Antibody variants against a DUF1161 domain-containing protein

The surface that this antibody Fv covered on the DUF1161 domain-containing protein comprised the end of a helix, the loop after it and the neighbouring strands. It offered hydrophobic side chains, exposed backbone and positive charge.

Target sequence: MKKLVLAAALLSLAGTTLAAGKPCEELKSEIAAKIDANGATHYSLEVVDKGAAADGKVVGSCEAGTKEIVYKRG

Starting antibody: VH: QVQLVQSGAEVKKPGSSVKVSCKASGYTSSDFGFSWVRQAPGQGLEYLGYILPFMDITNYNDKFKGRVTITADKSTSTAYMELSSLRSEDTAVYYCARYEEKSKGTGIAVWGQGTMVTVSS VL: DVVMTQSPLSLPVTLGQPASISCRSSQSLLDSNGDNLLYWFQQRPGQSPRRLIYKASNRDSGVPDRFSGSGSGTDFTLKISRVEAEDVGVYYCMQAFGETDTFGQGTKLEIK

Predicted starting complex, target first:
């Protein structure tokens, strides 16, 4: 359901991409805002290719599952 | 006023597990993070880990990795810390703690009353 | 891990006199926003810790103004301008910059 809604929204904005997911920078900003609102510590978020995270926690998937957002404390 | 209320004292045998609960009241959000810190008798404070419930983000002190599991139940605003394979040196008071939201300050702000866990052979 | 070192570990003080506690970190605690992620807690005998100072120098609500925090980067100080009987306890610094929270060893303040 979330993927389907995201794909529909991106189709209307992008015009031609039916399978395009939410842009990574948009998802990253949304995740950061929620972390900050709920008692943030010092942390980073990094966009990586799917499966490329060496450490940290995958907290999001973006650009139709081709990329991941990785959370690291510190 | 924000309060953290922890479950009662426990006496455990070596090799068993303990699960301590921490219920938050006076907050409007169930997604706020919880930290767990312990204090052995006469000793200083030692960080165990934390959870940020909305994304199921956990972080553990490597010293306890593999023995500590931190979870949360958002419907009850309750965090849990489970410590397995207990040893006598795990005897301590276990505290939960929370950060305030960024608009009201940051860092650990509020502590629970503590839960004494005694591990005796 | 970020190592936090407090001094002194034991601090006997005459009532009404000032007290000073040092906390040093193994790395800078200054973040990109200009905040020092350094916190001071007081633990009175038999009680849970209580936050006194957040972000190195900000006094928490309800904390008496005789308490002040200062410092930046790696060197931090908690001061009590006039020690009162109720100030007896152990004082901890904590950093929240690194991968895990870490605490100083604690400073036990006593009235002599």
């Amino acid at each position: 359901m979330k993927k389907l809604v995201l794909a529909a929204a991106l189709l209307s904005l992008a015009g031609t991409t039916l399978a395009a997911g939410k842009p990574c920078e948009e998802l990253k900003s949304e995740i950061a805002a929620k972390i900050d609102a709920n008692g943030a510590t010092h942390y980073s978020l990094e966009v990586v290719d799917k499966g490329a995270a060496a450490d940290g926690k995958v907290v999001g998937s973006c650009e139709a599952g081709t990329k991941e957002i990785v959370y690291k404390r510190g | 006023q924000v309060q953290l209320v922890q479950s009662g004292a426990e006496v455990k045998k070596p090799g068993s597990s303990v699960k301590v609960s921490c219920k938050a009241s006076g907050y409007t959000s169930s997604d706020f993070g919880f930290s767990w810190v312990r204090q052995a008798p006469g000793q200083g404070l030692e960080y165990l880990g934390y959870i940020l419930p909305f994304m199921d983000i956990t972080n553990y002190n490597d010293k306890f990795k593999g023995r500590v599991t931190i979870t949360a139940d958002k419907s009850t605003s309750t965090a849990y810390m489970e410590l397995s394979s207990l040893r006598s040196e795990d005897t301590a008071v276990y505290y939960c703690a929370r950060y305030e939201e960024k608009s009201k300050g940051t860092g650990i702000a509020v502590w629970g009353q503590g839960t004494m866990v005694t591990v005796s052979s | 891990d970020v190592v936090m070192t407090q001094s002194p570990l034991s601090l006997p003080v005459t009532l009404g006199q000032p007290a000073s506690i040092s906390c040093r970190s193994s790395q800078s605690l200054l973040d990109s926003n200009g905040d020092n992620l350094l916190y001071w807690f007081q633990q009175r005998p038999g009680q849970s810790p209580r936050r006194l100072i957040y972000k190195a120098s900000n006094r928490d609500s309800g904390v008496p103004d005789r308490f002040s925090g200062s410092g930046s980067g790696t060197d931090f100080t908690l001061k009590i301008s006039r020690v009162e009987a109720e100030d007896v306890g152990v004082y901890y610094c904590m950093q929240a910059f690194g991968e895990t929270d870490t605490f100083g060893q604690g400073t036990k303040l006593e009235i002599k």

Every structure and binding effect described here was predicted by computation, not measured. Antibody residues are marked heavy or light and numbered sequentially along each chain; unmarked residues belong to the target.

At the start, CDR-H2 lay against I31, K34, I35, V59 and Y71. Heavy G33 bonded to the backbone of N38, light F97 rested on H42, and light D101 formed a salt bridge with R73. Each step applied its swaps to the baseline, the best design so far.

Step 1. Heavy L52M/E100T with light F97T/G98T was expected to hurt binding. In the baseline, heavy L52 lay against I35 and light F97 against H42, while the other swapped residues only grazed the target. The variant could not be placed reliably, so lost hydrophobic packing was only a possible cause.

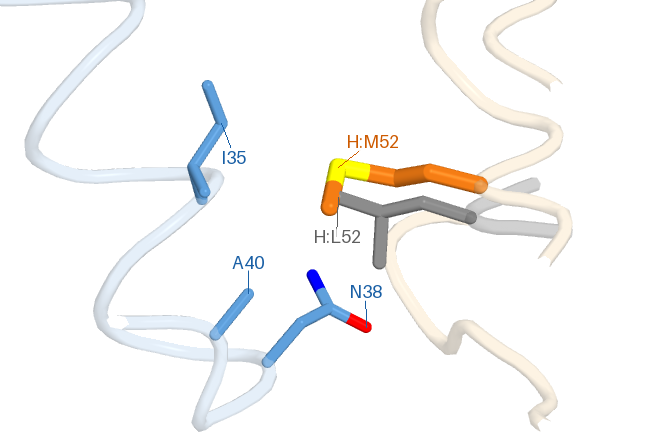
Heavy L52M is shown near I35, N38 and A40, with the old side chain gray, the new one orange and target residues blue. The close-ups each come from a single predicted structure, whose polar contacts are dashed; the text counts only contacts that most of the models share.

Step 2. Heavy I57R/Y99Q with light D101G was expected to hurt greatly, and gave no dependable complex. The swaps put a charge where heavy I57 had met I35, V59 and Y71, removed the heavy Y99 ring from the G39 to T41 loop, and deleted the acid paired with R73. Any of these could have been costly.

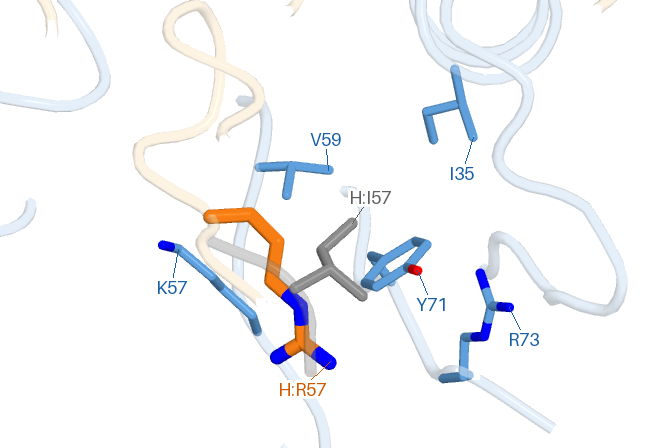
Heavy I57R is shown among I35, K57, V59, Y71 and R73.

Step 3. Heavy G33M/E101P was expected to help, and became the baseline. The methionine kept the backbone hydrogen bond to N38 and reached G39, A40 and R73, while the proline settled against A37, which the glutamate had only brushed. Heavy K102 also gained a backbone bond with D36, although heavy Y47 and heavy N59 let go of R73. A closer fit around the helix end may have explained the gain.

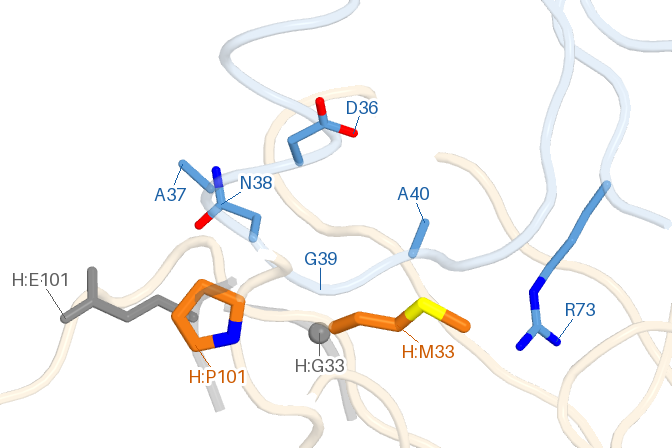
Heavy G33M/E101P is shown with D36 through A40 and R73, the old binder overlaid on the new pose.

Step 4. Heavy M33N/T58E was expected to make little difference, so the baseline stayed. The asparagine bonded to the N38 backbone but lacked the methionine's packing, and the glutamate lost the threonine's backbone bond to K57. Heavy Y47 and heavy N59 returned to R73, perhaps offsetting those losses.

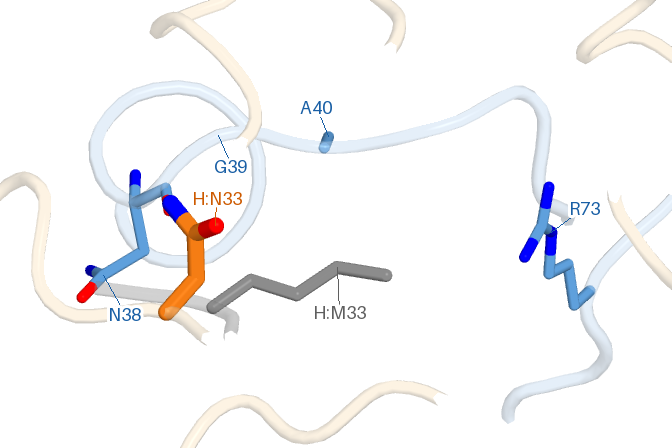
Heavy M33N is shown beside N38, G39, A40 and R73.

Step 5. With heavy D31N/E100T/P101T and light D101L, binding was expected to suffer badly. The proline on A37 was gone, and leucine could not replace the aspartate's charge opposite R73. Those losses seemed likelier causes than the swaps at heavy 31 and 100, which had scarcely met the target, but no reliable structure emerged to check this.

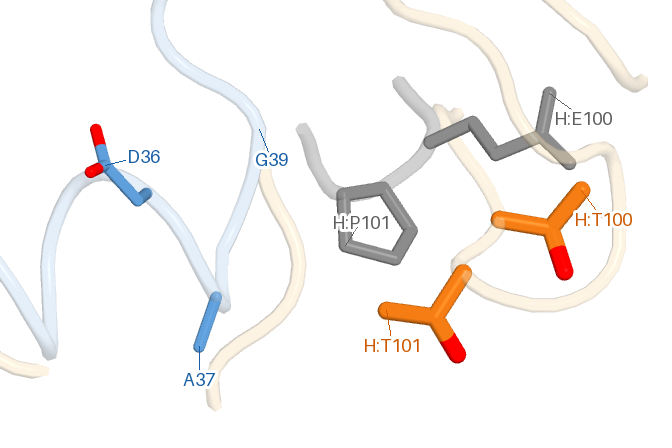
Heavy E100T/P101T is shown near D36, A37 and G39, overlaid on the earlier pose.

Step 6. Heavy M33E with light F97L was expected to hurt. The glutamate traded the methionine's packing for a salt bridge with R73, the leucine retained the contacts with H42, and heavy P101 slipped off A37. Taking a charge out of water carries a cost, which a bridge to an already paired arginine may not have repaid. The lost aromatic ring could equally have mattered.

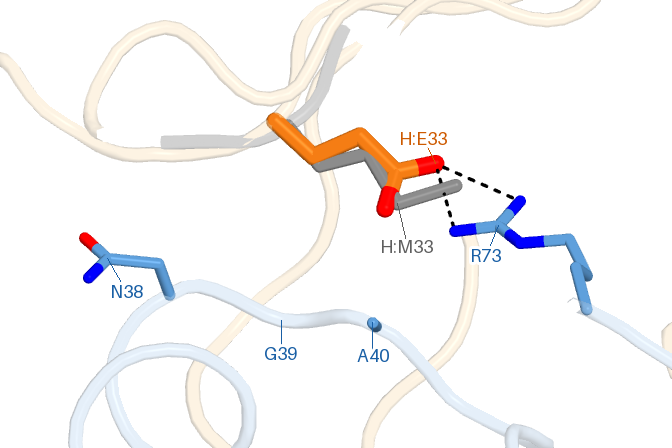
Heavy M33E is shown with N38, G39, A40 and R73.

Step 7. Heavy G107A and light F97S together were expected to hurt severely, and left the binding geometry uncertain. Serine was probably too small to cover H42 as phenylalanine had. Alanine also added a methyl group where CDR-H3 passed close to G39 and T41, possibly crowding the loop.

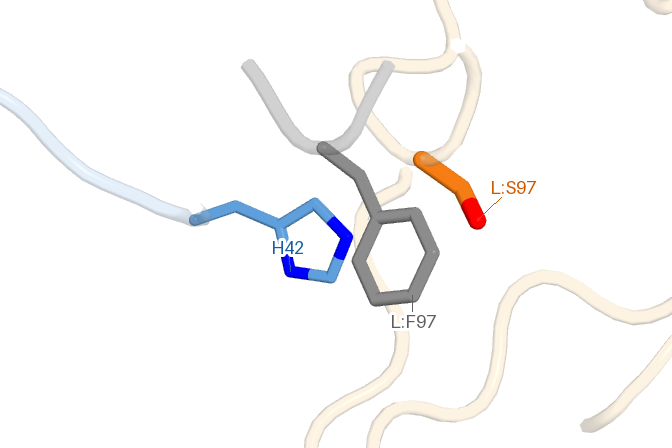
Light F97S is shown next to H42.

Step 8. Light A96W/F97S was also expected to do great harm, with no trustworthy placement. Light A96 had nestled against T41 and bonded to it through its backbone, in a space that tryptophan may have overfilled. Because the serine swap recurred, the tryptophan's own effect remained unknown.

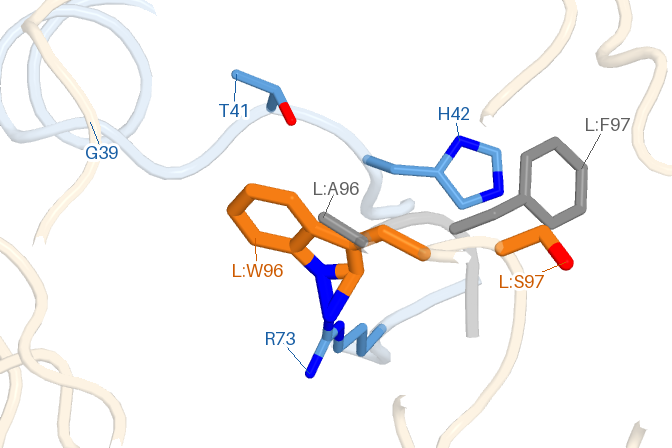
Light A96W/F97S is shown with G39, T41, H42 and R73.

Step 9. Heavy D31R with light F97Y/G98A/E99L was expected to hurt substantially. This stretch of CDR-L3 had made backbone bonds to H42 and R73, and replacing its glycine along with both neighbours may have altered its shape. Without a dependable model, the contacts could not settle the cause.

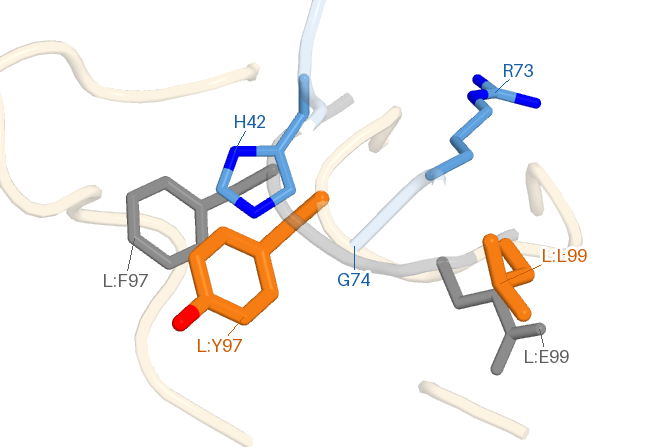
Light F97Y/E99L is shown near H42, R73 and G74.

Step 10. For heavy D56L/Y99Q with light A96Y/F97N, a large loss of binding was expected. Heavy D56 had no stable partner and heavy Y99 lay on G39, while the light swaps again put bulk beside T41 and took the ring from H42. No convincing complex resulted, and the step 3 design remained the baseline.

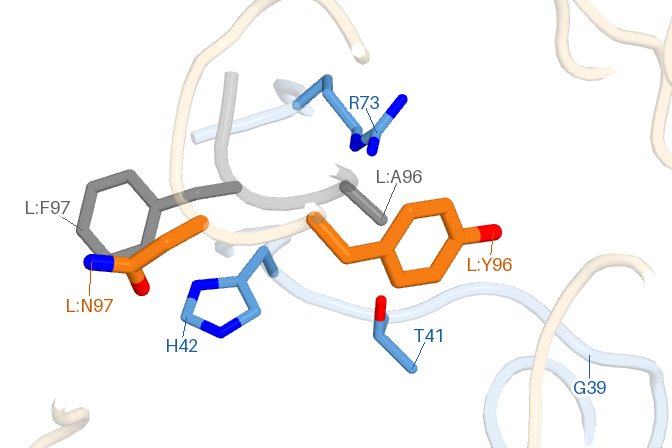
Light A96Y/F97N is shown beside G39, T41, H42 and R73.

Step 11. Heavy F32R/M55N/T106G was expected to help greatly, and was carried forward. Each swapped residue actually touched less: heavy 32 loosened from N38, heavy 55 from I35 and V59, and heavy 106 from T41. Elsewhere, heavy D31 gained a backbone bond to N38, heavy P53 closed against N38, and heavy F54 reached I31. The swaps may have let their neighbours seat better, though the contacts did not readily explain so large a gain.

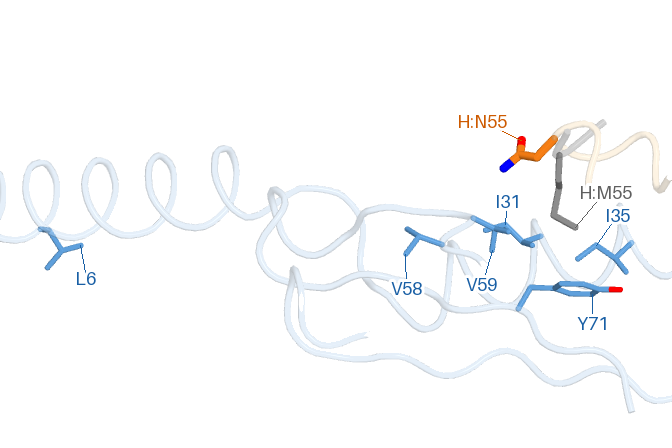
Heavy M55N is shown among I31, I35, V58, V59 and Y71.

Step 12. Heavy D31S/I57V/E100L with light F97L was expected to hurt badly. The serine and the light-chain leucine preserved their predecessors' contacts, and heavy 100 stayed peripheral. The shorter valine, however, kept Y71 while losing K57 and V59, and heavy F54 lost I31 and its bond to N38. A loosened CDR-H2 was a plausible cause.

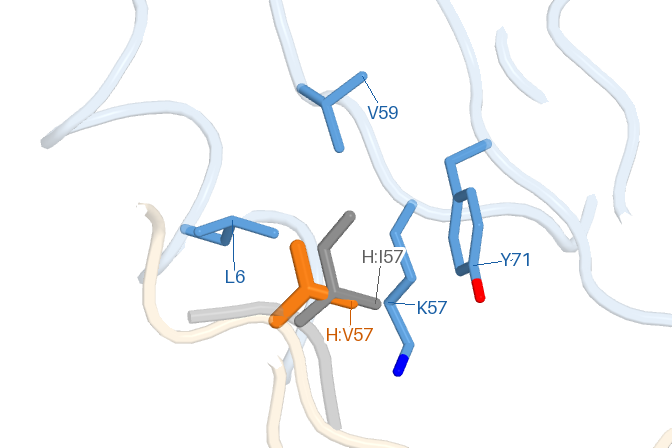
Heavy I57V is shown with K57, V59 and Y71, the old binder overlaid on the new pose.

Step 13. Heavy D31T/P101L/G106E plus light D101P was expected to weaken binding sharply, and could not be positioned with confidence. The salt bridge to R73 was again removed, this time by a residue that restricts the backbone. CDR-H3 also lost its proline at A37 and took on a charge near G39 and T41, so several causes were possible.

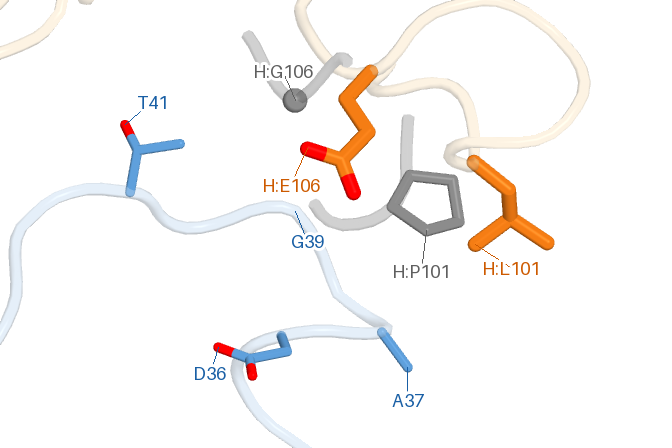
Heavy P101L/G106E is shown near D36, A37, G39 and T41, overlaid on the earlier pose.

Step 14. Heavy Y50W/F54I was expected to hurt greatly. Tryptophan still lay against R73 but lost the tyrosine's hydrogen bond to Y71. Isoleucine held K34, I35 and V59 but gave up I31 and the backbone bond to N38, from which heavy D31 and heavy P53 also withdrew. Hydrophobic character alone apparently could not stand in for the original shapes and bonds.

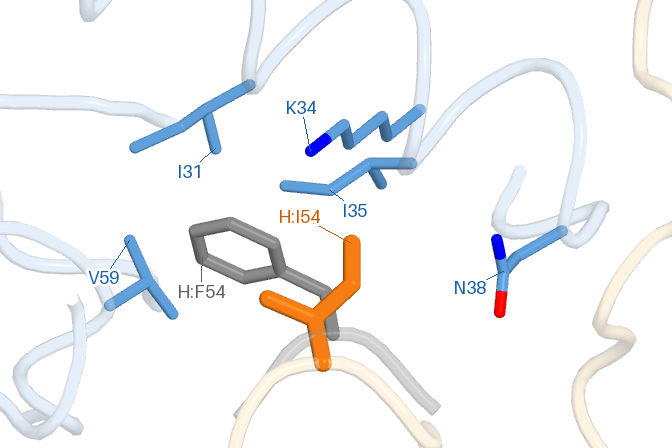
Heavy F54I is shown with I31, K34, I35, N38 and V59, the old binder overlaid on the new pose.

Step 15. Heavy R32P/M33G/Y99L/P101E was expected to help, and became the baseline. The proline, like the arginine, only skimmed A37 and N38, while the leucine sat more closely on G39 than the tyrosine had. The glycine gave up A40 but kept the N38 backbone bond, and the glutamate still rested on A37. Heavy S30 gained A37 and heavy Y47 regained R73, although heavy L52 left I35 and Y71. Both step 3 swaps were thus undone, suggesting that their value depended on their surroundings.

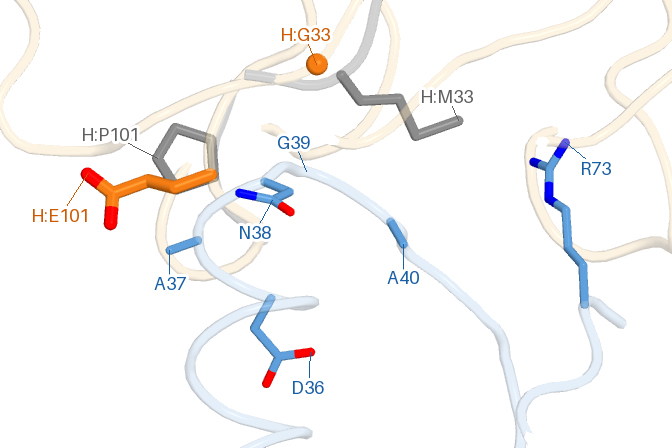
Heavy M33G/P101E is shown with D36 through A40 and R73.

The step 15 design was the best overall. It differed from the start by heavy F32P/M55N/Y99L/T106G and was predicted to bind far better, with a confidently modelled interface.

Final antibody: VH: QVQLVQSGAEVKKPGSSVKVSCKASGYTSSDPGFSWVRQAPGQGLEYLGYILPFNDITNYNDKFKGRVTITADKSTSTAYMELSSLRSEDTAVYYCARLEEKSKGGGIAVWGQGTMVTVSS VL: DVVMTQSPLSLPVTLGQPASISCRSSQSLLDSNGDNLLYWFQQRPGQSPRRLIYKASNRDSGVPDRFSGSGSGTDFTLKISRVEAEDVGVYYCMQAFGETDTFGQGTKLEIK

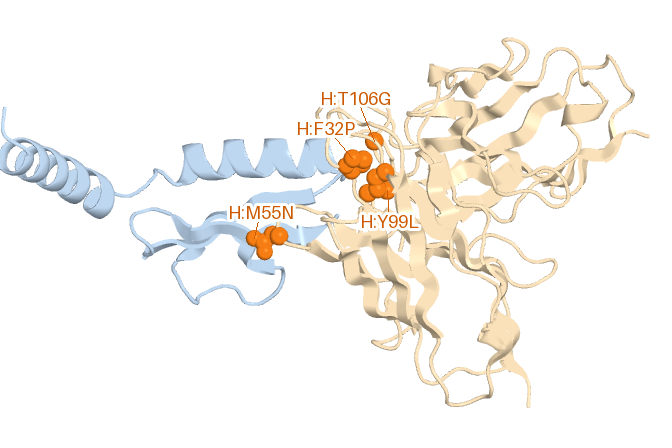
The final complex is shown with the target pale blue, the binder pale orange and side chains that differ from the start as orange spheres.

The predictions favored an aromatic ring at heavy 54 against I31, K34 and I35, isoleucine at heavy 57 across I35, V59 and Y71, and tyrosine at heavy 50 bonding to Y71. Around the helix end and loop, they favored backbone hydrogen bonds from heavy 31, 33, 102 and 107, with some freedom of side chain at heavy 33. On the light chain, they favored a small residue at 96 beside T41, phenylalanine at 97 on H42, and an acid at 101 facing R73. They argued against shortening or charging heavy 57, enlarging light 96, replacing the light 97 phenylalanine or removing that acid. Since every step combined swaps, these preferences remained inferences about individual positions.